# Side-chain changes in a minibinder against an ArpU family transcriptional regulator

A phenylalanine, set among arginines on a helix, was the most distinctive residue of this site on an ArpU family transcriptional regulator. Leucines, isoleucines and several glutamates lay nearby, giving a surface that was part hydrophobic and part charged. An 87-residue minibinder faced it with its second and fifth helices.

Target sequence: MGQMSMFKLDENETRRHVEERLESARLYKRFGFIRREAKLIATYSDMPRSNTNVTSNQTADLSIFNVDREERLQREYDQVMRAVGQLSEAQREIIERRYLTDEGVTDINVYVEMGMPERSYYLAKSKAMHRLAFALRLEVYEET

Starting binder sequence: SRRRDEIRAALRSRGAKDDDILLLLFFIEYTGADEAIDAEDVAALMSGEKSAAEIVAEMARRAQPGFEQYLPAYVVLLQRIKRRAQQ

The two are predicted to dock like this:
């Protein structure tokens, strides 16, 4: 009797997790852009090199830590982009416009710009979000 | 976290763009800087009491060794936040 409800998907929490992962992917891309910009500015300054004896040994330890963390975030980003790439063309376009391009984009902005009927948009988006949830292993089930 | 919620509130109430706030919070999490920057720092940035460079110099003193690779990016990001909030 109670086990039937153990497998009921918590639609709101599952959607929230997918949205969070999509937002993290969007922000990860922008984070990389800021780091690249900062490196270019530092390189263009072409200042006299400071001596490096103060922090060189400790920099090596943190560099190893950052490599591992960077690899994890890169893998998570790649997983998102692969999962999005496996959606249907319409589903992919919905997710890309809604979540992966700019902050503050609304559903209305997207379906108006795509010329898609409102009902068709929400059905396609719901399918896309469910497919992403399972592809990324983000499904959440209700308590029993 | 509470510290990040306080940073978010301090920036939002002072006109920072939501996307810039989200990016700063992401950067703090990514670089492990939760203890290096707080709501008072961002308030001082937005009021003009401290420059981005001054805040980042204080972050460098609070942060763990090896954090130096991120300092230029923090300067760029904090300057961007202030500039865009004033537009």
């Amino acid at each position: 009797m109670g086990q039937m409800s153990m497998f009921k998907l918590d639609e709101n929490e599952t959607r929230r997790h997918v949205e969070e992962r999509l937002e993290s992917a969007r922000l990860y891309k922008r984070f990389g852009f800021i780091r690249r910009e900062a490196k270019l500015i530092a390189t263009y300054s072409d200042m006299p090199r400071s001596n490096t004896n103060v922090t060189s040994n400790q920099t090596a330890d943190l560099s190893i830590f950052n490599v591992d963390r960077e690899e994890r975030l890169q893998r998570e980003y790649d997983q998102v982009m692969r999962a999005v790439g496996q959606l249907s063309e319409a589903q992919r376009e919905i997710i890309e416009r809604r979540y992966l391009t700019d902050e503050g984009v609304t559903d209305i902005n997207v379906y108006v710009e795509m010329g898609m009927p409102e009902r068709s948009y929400y059905l396609a988006k719901s399918k896309a979000m469910h497919r992403l949830a399972f592809a990324l292993r983000l499904e959440v089930y209700e308590e029993t | 976290s509470r510290r990040r919620d306080e940073i978010r509130a301090a920036l939002r109430s002072r006109g920072a763009k939501d996307d810039d706030i989200l990016l700063l919070l992401f950067f703090i999490e990514y670089t492990g800087a939760d203890e290096a920057i707080d709501a008072e720092d961002v308030a001082a940035l937005m009021s003009g009491e401290k420059s981005a460079a001054e805040i980042v110099a204080e972050m460098a003193r609070r942060a763990q060794p090896g954090f130096e690779q991120y300092l230029p990016a923090y300067v760029v990001l904090l300057q961007r936040i202030k500039r865009r909030a004033q537009q």

Every structure and outcome here came from computational prediction, and none from measurement. Each step changed the incumbent, the best design up to that point, and was judged against it.

## Step 1: leucine 23 to glutamine and threonine 31 to valine

In the binder's helix 2, Leu23 rested against the target's Leu27, Arg30 and Phe31, while Thr31 grazed target Arg69. With both changed, computed binding went down sharply, and the starting design remained the incumbent.

Gln23 hydrogen-bonded to the backbone of target Leu27 and touched Arg30 and Ile34, but left Phe31. Val31 reached that ring and made a backbone hydrogen bond to Arg69. A polar amide probably suited the hydrophobic patch poorly, although the two changes were not separated.

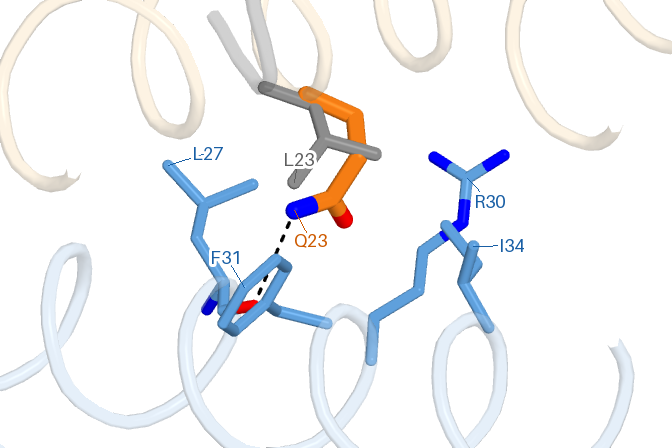
Leucine 23 to glutamine beside target Leu27, Arg30, Phe31 and Ile34, with the old side chain gray, the new one orange and the target's residues blue. Each close-up shows one of several predicted models, with close polar atoms joined by dashes; a bond that most other predictions lack is treated as absent in the text.

## Step 2: aspartate 18 to arginine and tyrosine 30 to leucine

On the same binder helix, Asp18 lay near the like charge of target Glu103. Binder Tyr30 contacted the target's Phe31, Glu70 and Leu73, with a backbone hydrogen bond to Arg69. Computed binding went up, and both changes were carried forward.

Arg18 formed a salt bridge with target Glu103, and Leu30 nestled among target Phe31, Arg69, Glu70 and Leu73. Relief of charge repulsion, a better fit for the smaller leucine, or both could have accounted for the gain.

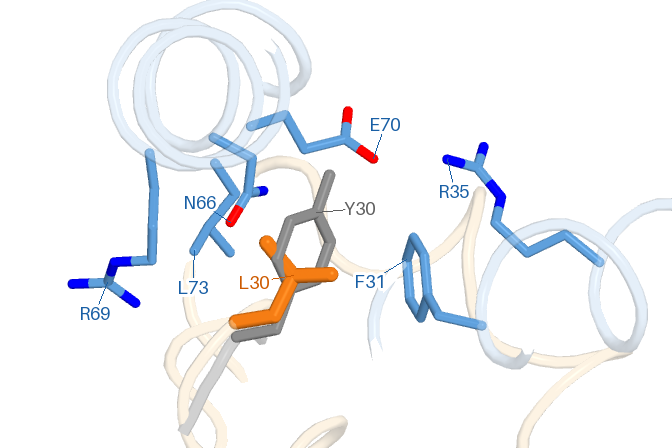
Tyrosine 30 to leucine, with target residues including Phe31, Arg69, Glu70 and Leu73.

## Step 3: aspartate 19 to glutamate and leucine 71 to alanine

Binder Asp19, in helix 2, made salt bridges with the target's Arg26 and Arg30 and touched Glu103. Leu71, in helix 5, only brushed target Pro48. Computed binding stayed about level, so neither change was kept.

Glu19 preserved both salt bridges, and Ala71 had no lasting target contact. The charge at position 19 apparently mattered more than the length of the side chain carrying it.

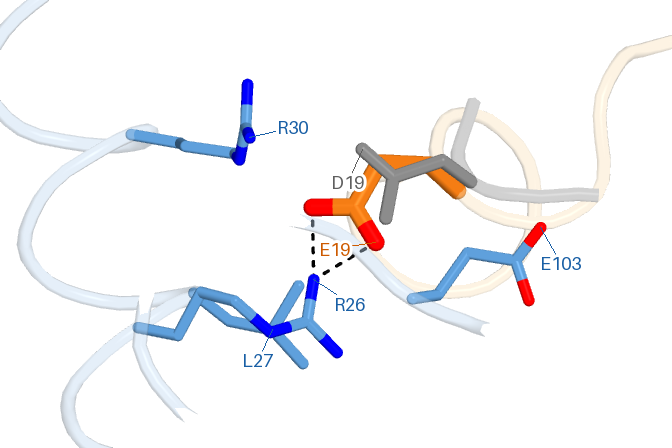
Aspartate 19 to glutamate, with target Arg26, Leu27, Arg30 and Glu103.

## Step 4: leucine 23 to alanine

In the incumbent, binder Leu23 leaned on target Arg30. Shortening it to a methyl group sent computed binding far down, and the leucine stayed.

The variant could not be placed reliably on the target, so its contacts were unknown. Together with step 1, this suggested that position 23 needed nonpolar bulk to fill the space beside the target helix.

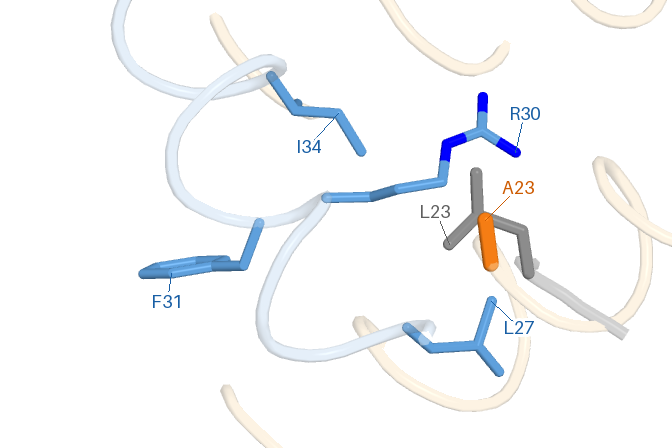
Leucine 23 to alanine, with target Leu27, Arg30, Phe31 and Ile34.

## Step 5: glutamate 68 to tyrosine and leucine 71 to tyrosine

Both positions lay in the binder's helix 5, where Glu68 skimmed the target's Ser50, Thr59 and Leu62, and Leu71 just reached Pro48. Computed binding fell steeply, and the pair was discarded.

No dependable bound arrangement emerged. Two large rings may have crowded the rim of the interface, but the faint original contacts did not explain so large a loss.

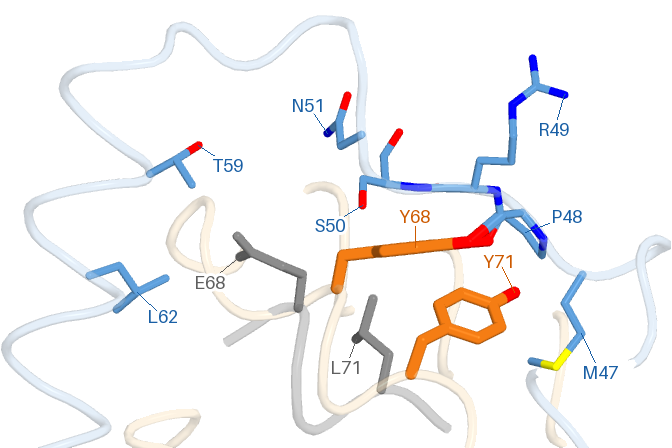
Glutamate 68 to tyrosine and leucine 71 to tyrosine, with target residues including Pro48, Ser50, Thr59 and Leu62.

## Step 6: glutamine 64 to proline

Gln64 sat in a binder loop and had no regular contact with the target. With proline there, computed binding was essentially unchanged, and the incumbent stood.

Pro64 likewise stayed clear of the target. Proline restricts the backbone, and this loop seemed able to accommodate it.

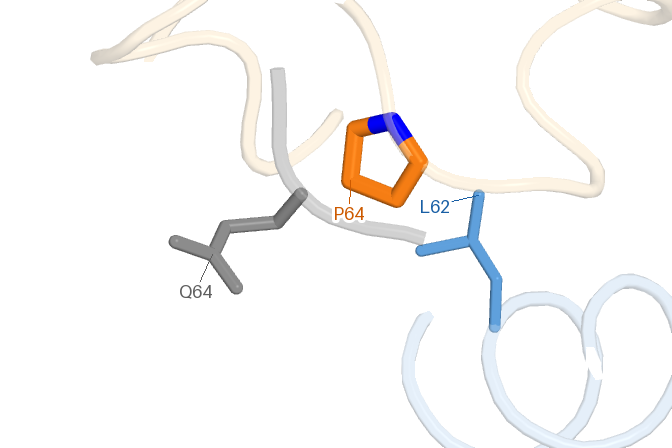
Glutamine 64 to proline, with target Leu62.

## Step 7: phenylalanine 26 to tyrosine

Binder Phe26, in helix 2, lay against the target's Leu27, Tyr28 and Phe31. The change added a single hydroxyl group. Computed binding went down by a wide margin, and phenylalanine was retained.

The prediction gave no trustworthy complex. A buried hydroxyl needs both room and a hydrogen-bond partner, and this hydrophobic cluster may have offered neither.

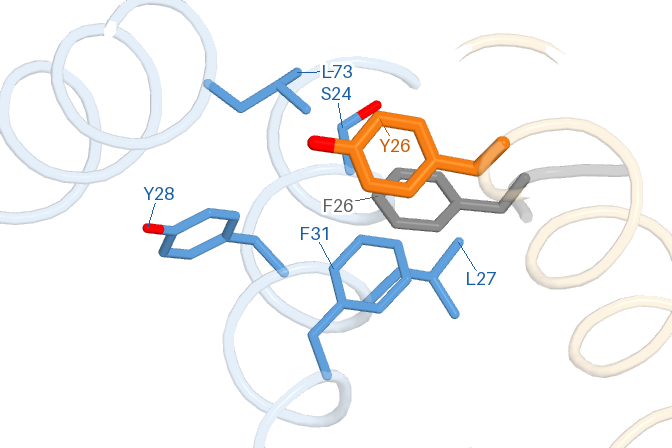
Phenylalanine 26 to tyrosine, with target Ser24, Leu27, Tyr28, Phe31 and Leu73.

## Step 8: isoleucine 28 to arginine and tyrosine 70 to leucine

Ile28, in the binder's helix 2, had no consistent target partner. Tyr70, in helix 5, touched the target's Phe31, Arg35, Asn66 and Glu70 and hydrogen-bonded to the last of these. A large drop in computed binding left the incumbent in place.

Leu70 still met target Phe31 and Arg35 but lost Asn66 and Glu70, while Arg28 found no partner on the target. The missing hydrogen bond may have been costly, or the arginine may have disturbed the binder's own packing.

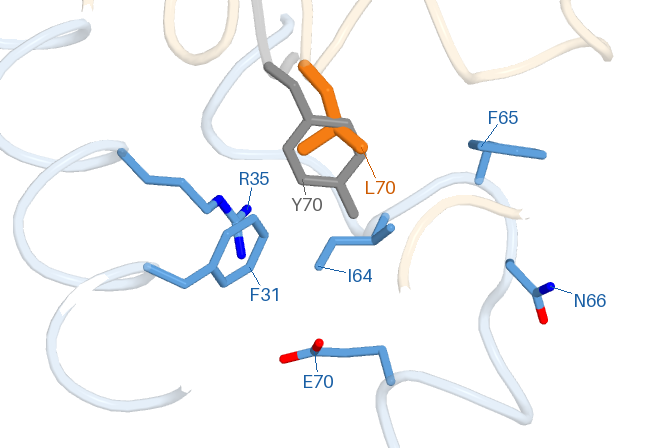
Tyrosine 70 to leucine, with target residues including Phe31, Arg35, Asn66 and Glu70.

## Step 9: aspartate 19 to leucine and phenylalanine 27 to tyrosine

Binder Asp19 paired with target Arg26 and Arg30, and Phe27, two turns along helix 2, covered target Phe31 and Ile34. Computed binding went far down, and neither change survived.

The binder's position became too uncertain for contacts to be read. Removing an acid from beside two arginines and adding a hydroxyl to a nonpolar patch were both plausible causes.

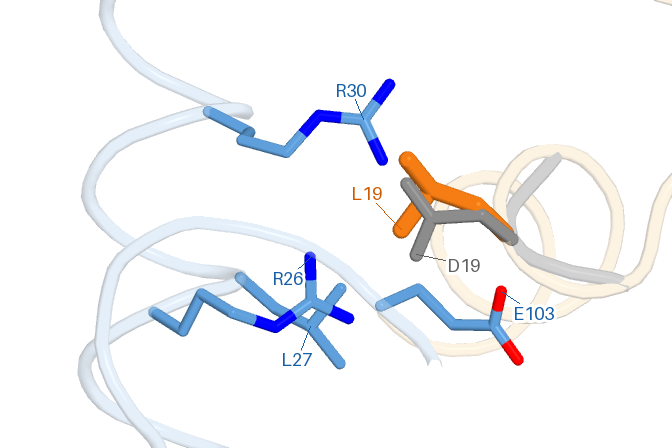
Aspartate 19 to leucine, overlaid on the earlier design's pose, with target Arg26, Leu27, Arg30 and Glu103.

## Step 10: glutamine 64 to proline and leucine 71 to methionine

The binder's loop residue Gln64 stood apart from the target, and Leu71 made only glancing contact with target Pro48. Computed binding rose, and the double variant became the incumbent.

Neither new residue held a steady target contact, so the interface did not explain the gain. Because proline alone had been neutral in step 6, the methionine appeared responsible, either by itself or in combination with the proline.

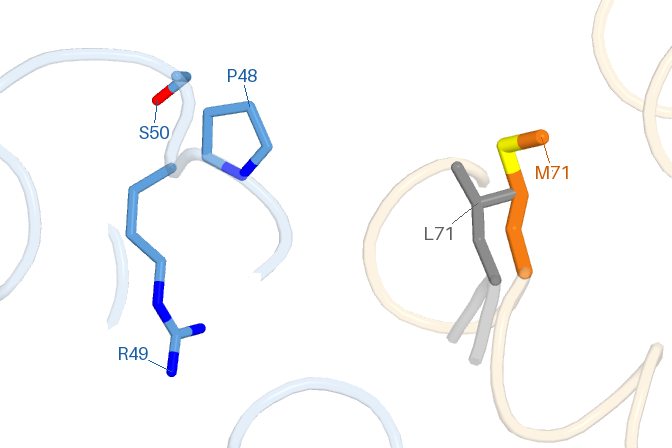
Leucine 71 to methionine, with target Pro48, Arg49 and Ser50.

## Step 11: valine 76 to arginine

Val76, in the binder's helix 5, sat against target Ile34 and Ala38. Arginine brought computed binding down and was not adopted.

Arg76 contacted target Glu37 and Ile41 instead, without forming a salt bridge. Giving up the compact hydrophobic contact probably cost more than the longer reach returned.

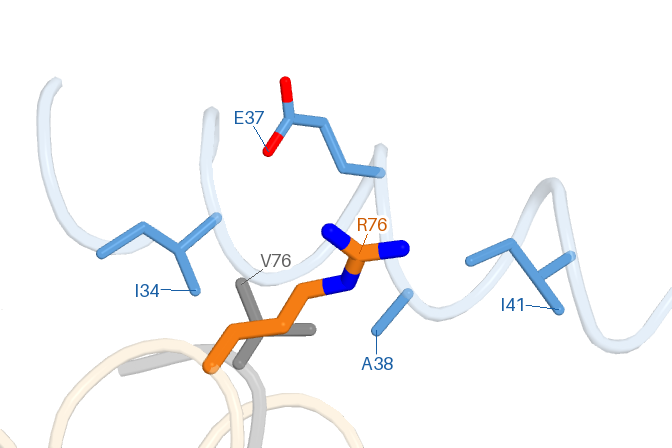
Valine 76 to arginine, with target Ile34, Glu37, Ala38 and Ile41.

## Step 12: arginine 18 to serine

Binder Arg18 lay against target Glu103 in a salt bridge. Computed binding held roughly steady with serine, and the incumbent kept its arginine.

Ser18 scarcely reached Glu103, so the salt bridge seemed dispensable. The gain in step 2 had more likely come from removing the aspartate, from introducing Leu30, or from both.

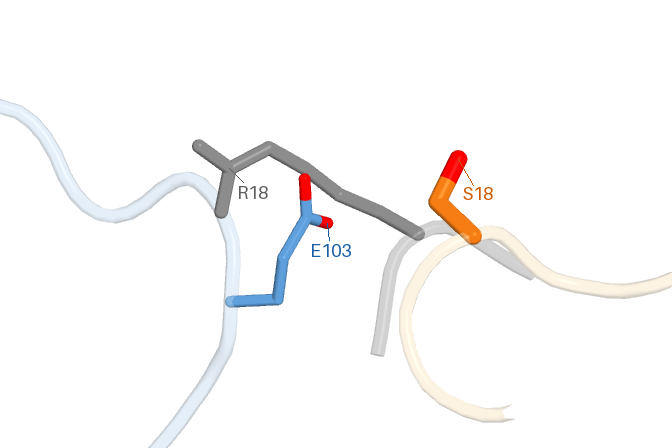
Arginine 18 to serine, with target Glu103.

## Step 13: valine 76 to tryptophan and arginine 80 to tyrosine

Binder Val76 touched target Ile34 and Ala38. One turn along helix 5, Arg80 formed a salt bridge with target Glu37 while lying near the like charge of target Arg30. Computed binding dropped heavily, and the incumbent was unchanged.

No credible placement was predicted. Tryptophan may have been too large for the space, and tyrosine could not have supplied the salt bridge, but neither effect was isolated.

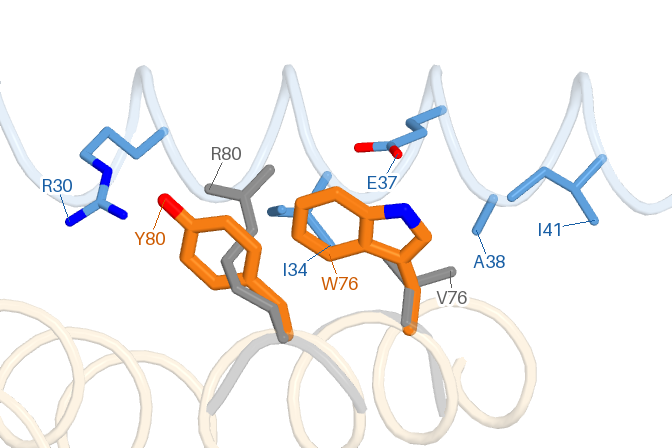
Valine 76 to tryptophan and arginine 80 to tyrosine, overlaid on the earlier design's pose, with target Arg30, Ile34, Glu37, Ala38 and Ile41.

## Step 14: aspartate 19 to threonine

Binder Asp19, the partner of target Arg26 and Arg30, was here changed alone. Computed binding went down, so aspartate remained.

Thr19 hydrogen-bonded to target Arg30 and still touched Glu103, but both salt bridges were gone, and binder Tyr70 lost contact with target Phe31. Given the tolerance of glutamate in step 3, this pointed to a preference for negative charge.

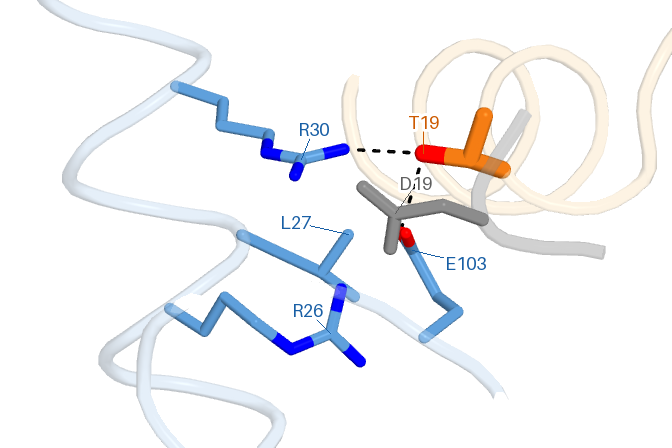
Aspartate 19 to threonine, with target Arg26, Leu27, Arg30 and Glu103.

## Step 15: phenylalanine 27 to methionine

The ring of binder Phe27 pressed against target Phe31 and Ile34. With methionine, computed binding went up, and the change joined the incumbent.

Met27 touched only Phe31, but binder Leu23 gained contacts with target Phe31 and Ile34, and binder Asp19 settled against target Arg30. The slimmer, flexible side chain probably allowed its neighbors to fit more closely.

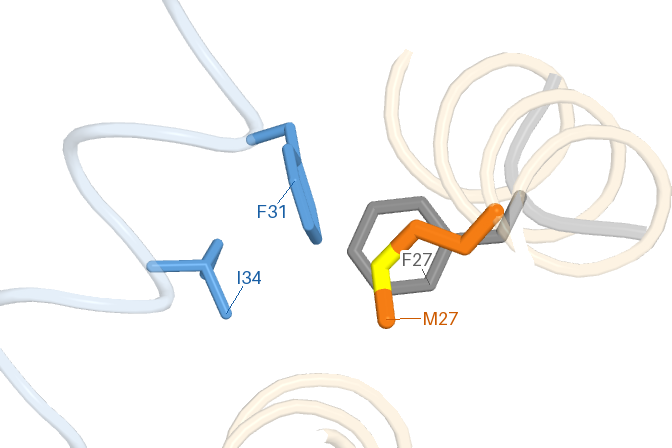
Phenylalanine 27 to methionine, with target Phe31 and Ile34.

## Step 16: valine 76 to leucine

Binder Val76 still rested on target Ile34 and Ala38, and leucine added one carbon. Computed binding hardly moved, and valine was kept.

Leu76 retained both contacts and added target Glu37 and Ile41, while binder Leu77 reached target Ile34. The extra contacts brought no evident benefit. Keeping Ile34 and Ala38 covered, which arginine had not done, seemed to be what counted.

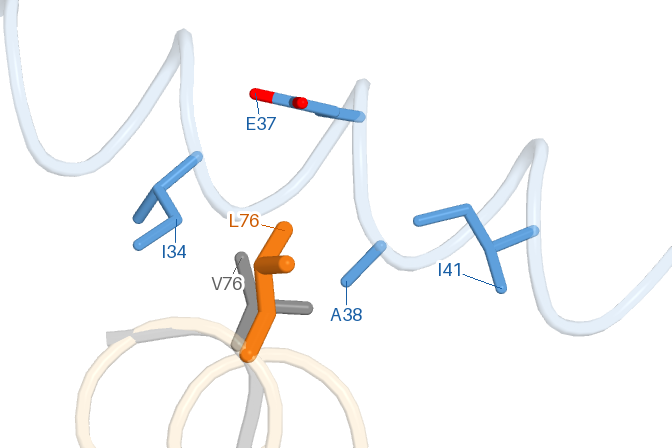
Valine 76 to leucine, with target Ile34, Glu37, Ala38 and Ile41.

## The resulting design and the target's preferences

The best design was the one from step 15. It carried aspartate 18 to arginine, phenylalanine 27 to methionine, tyrosine 30 to leucine, glutamine 64 to proline and leucine 71 to methionine. Its computed binding was far above that of the start, and its interface was predicted with confidence.

Final binder sequence: SRRRDEIRAALRSRGAKRDDILLLLFMIELTGADEAIDAEDVAALMSGEKSAAEIVAEMARRAPPGFEQYMPAYVVLLQRIKRRAQQ

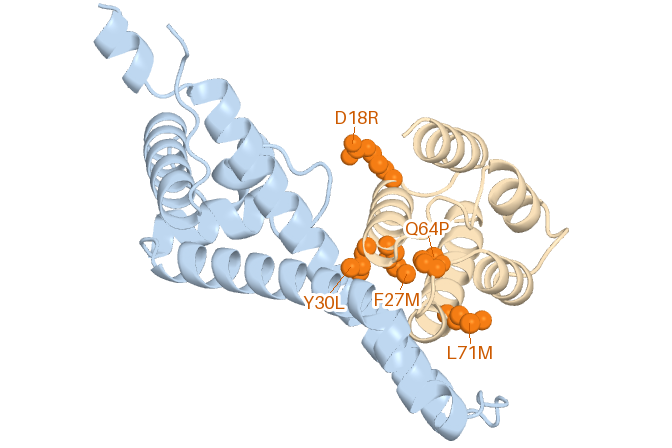
The whole final complex, with the target pale blue, the binder pale orange and the side chains that differ from the start as orange spheres.

The predictions favored a nonpolar face on binder helix 2, laid over target Phe31 and its neighbors: leucine at 23, phenylalanine at 26, flexible methionine at 27 and leucine at 30, though the last was never tested alone. Beside it, they favored an acid at binder position 19 to meet target Arg26 and Arg30, while position 18 accepted either arginine or serine.

On binder helix 5, they favored valine or leucine at 76, against target Ile34 and Ala38, and methionine at 71 in the presence of Pro64. Paired changes gave weaker support for keeping Tyr70 and Arg80, the partners of target Glu70 and Glu37. The clearest things to avoid were a small residue at binder position 23, a ring hydroxyl at 26, loss of the charge at 19 and arginine at 76. Glutamine at 23 and added aromatic rings along helix 5 were also disfavored, though they were seen only in paired changes.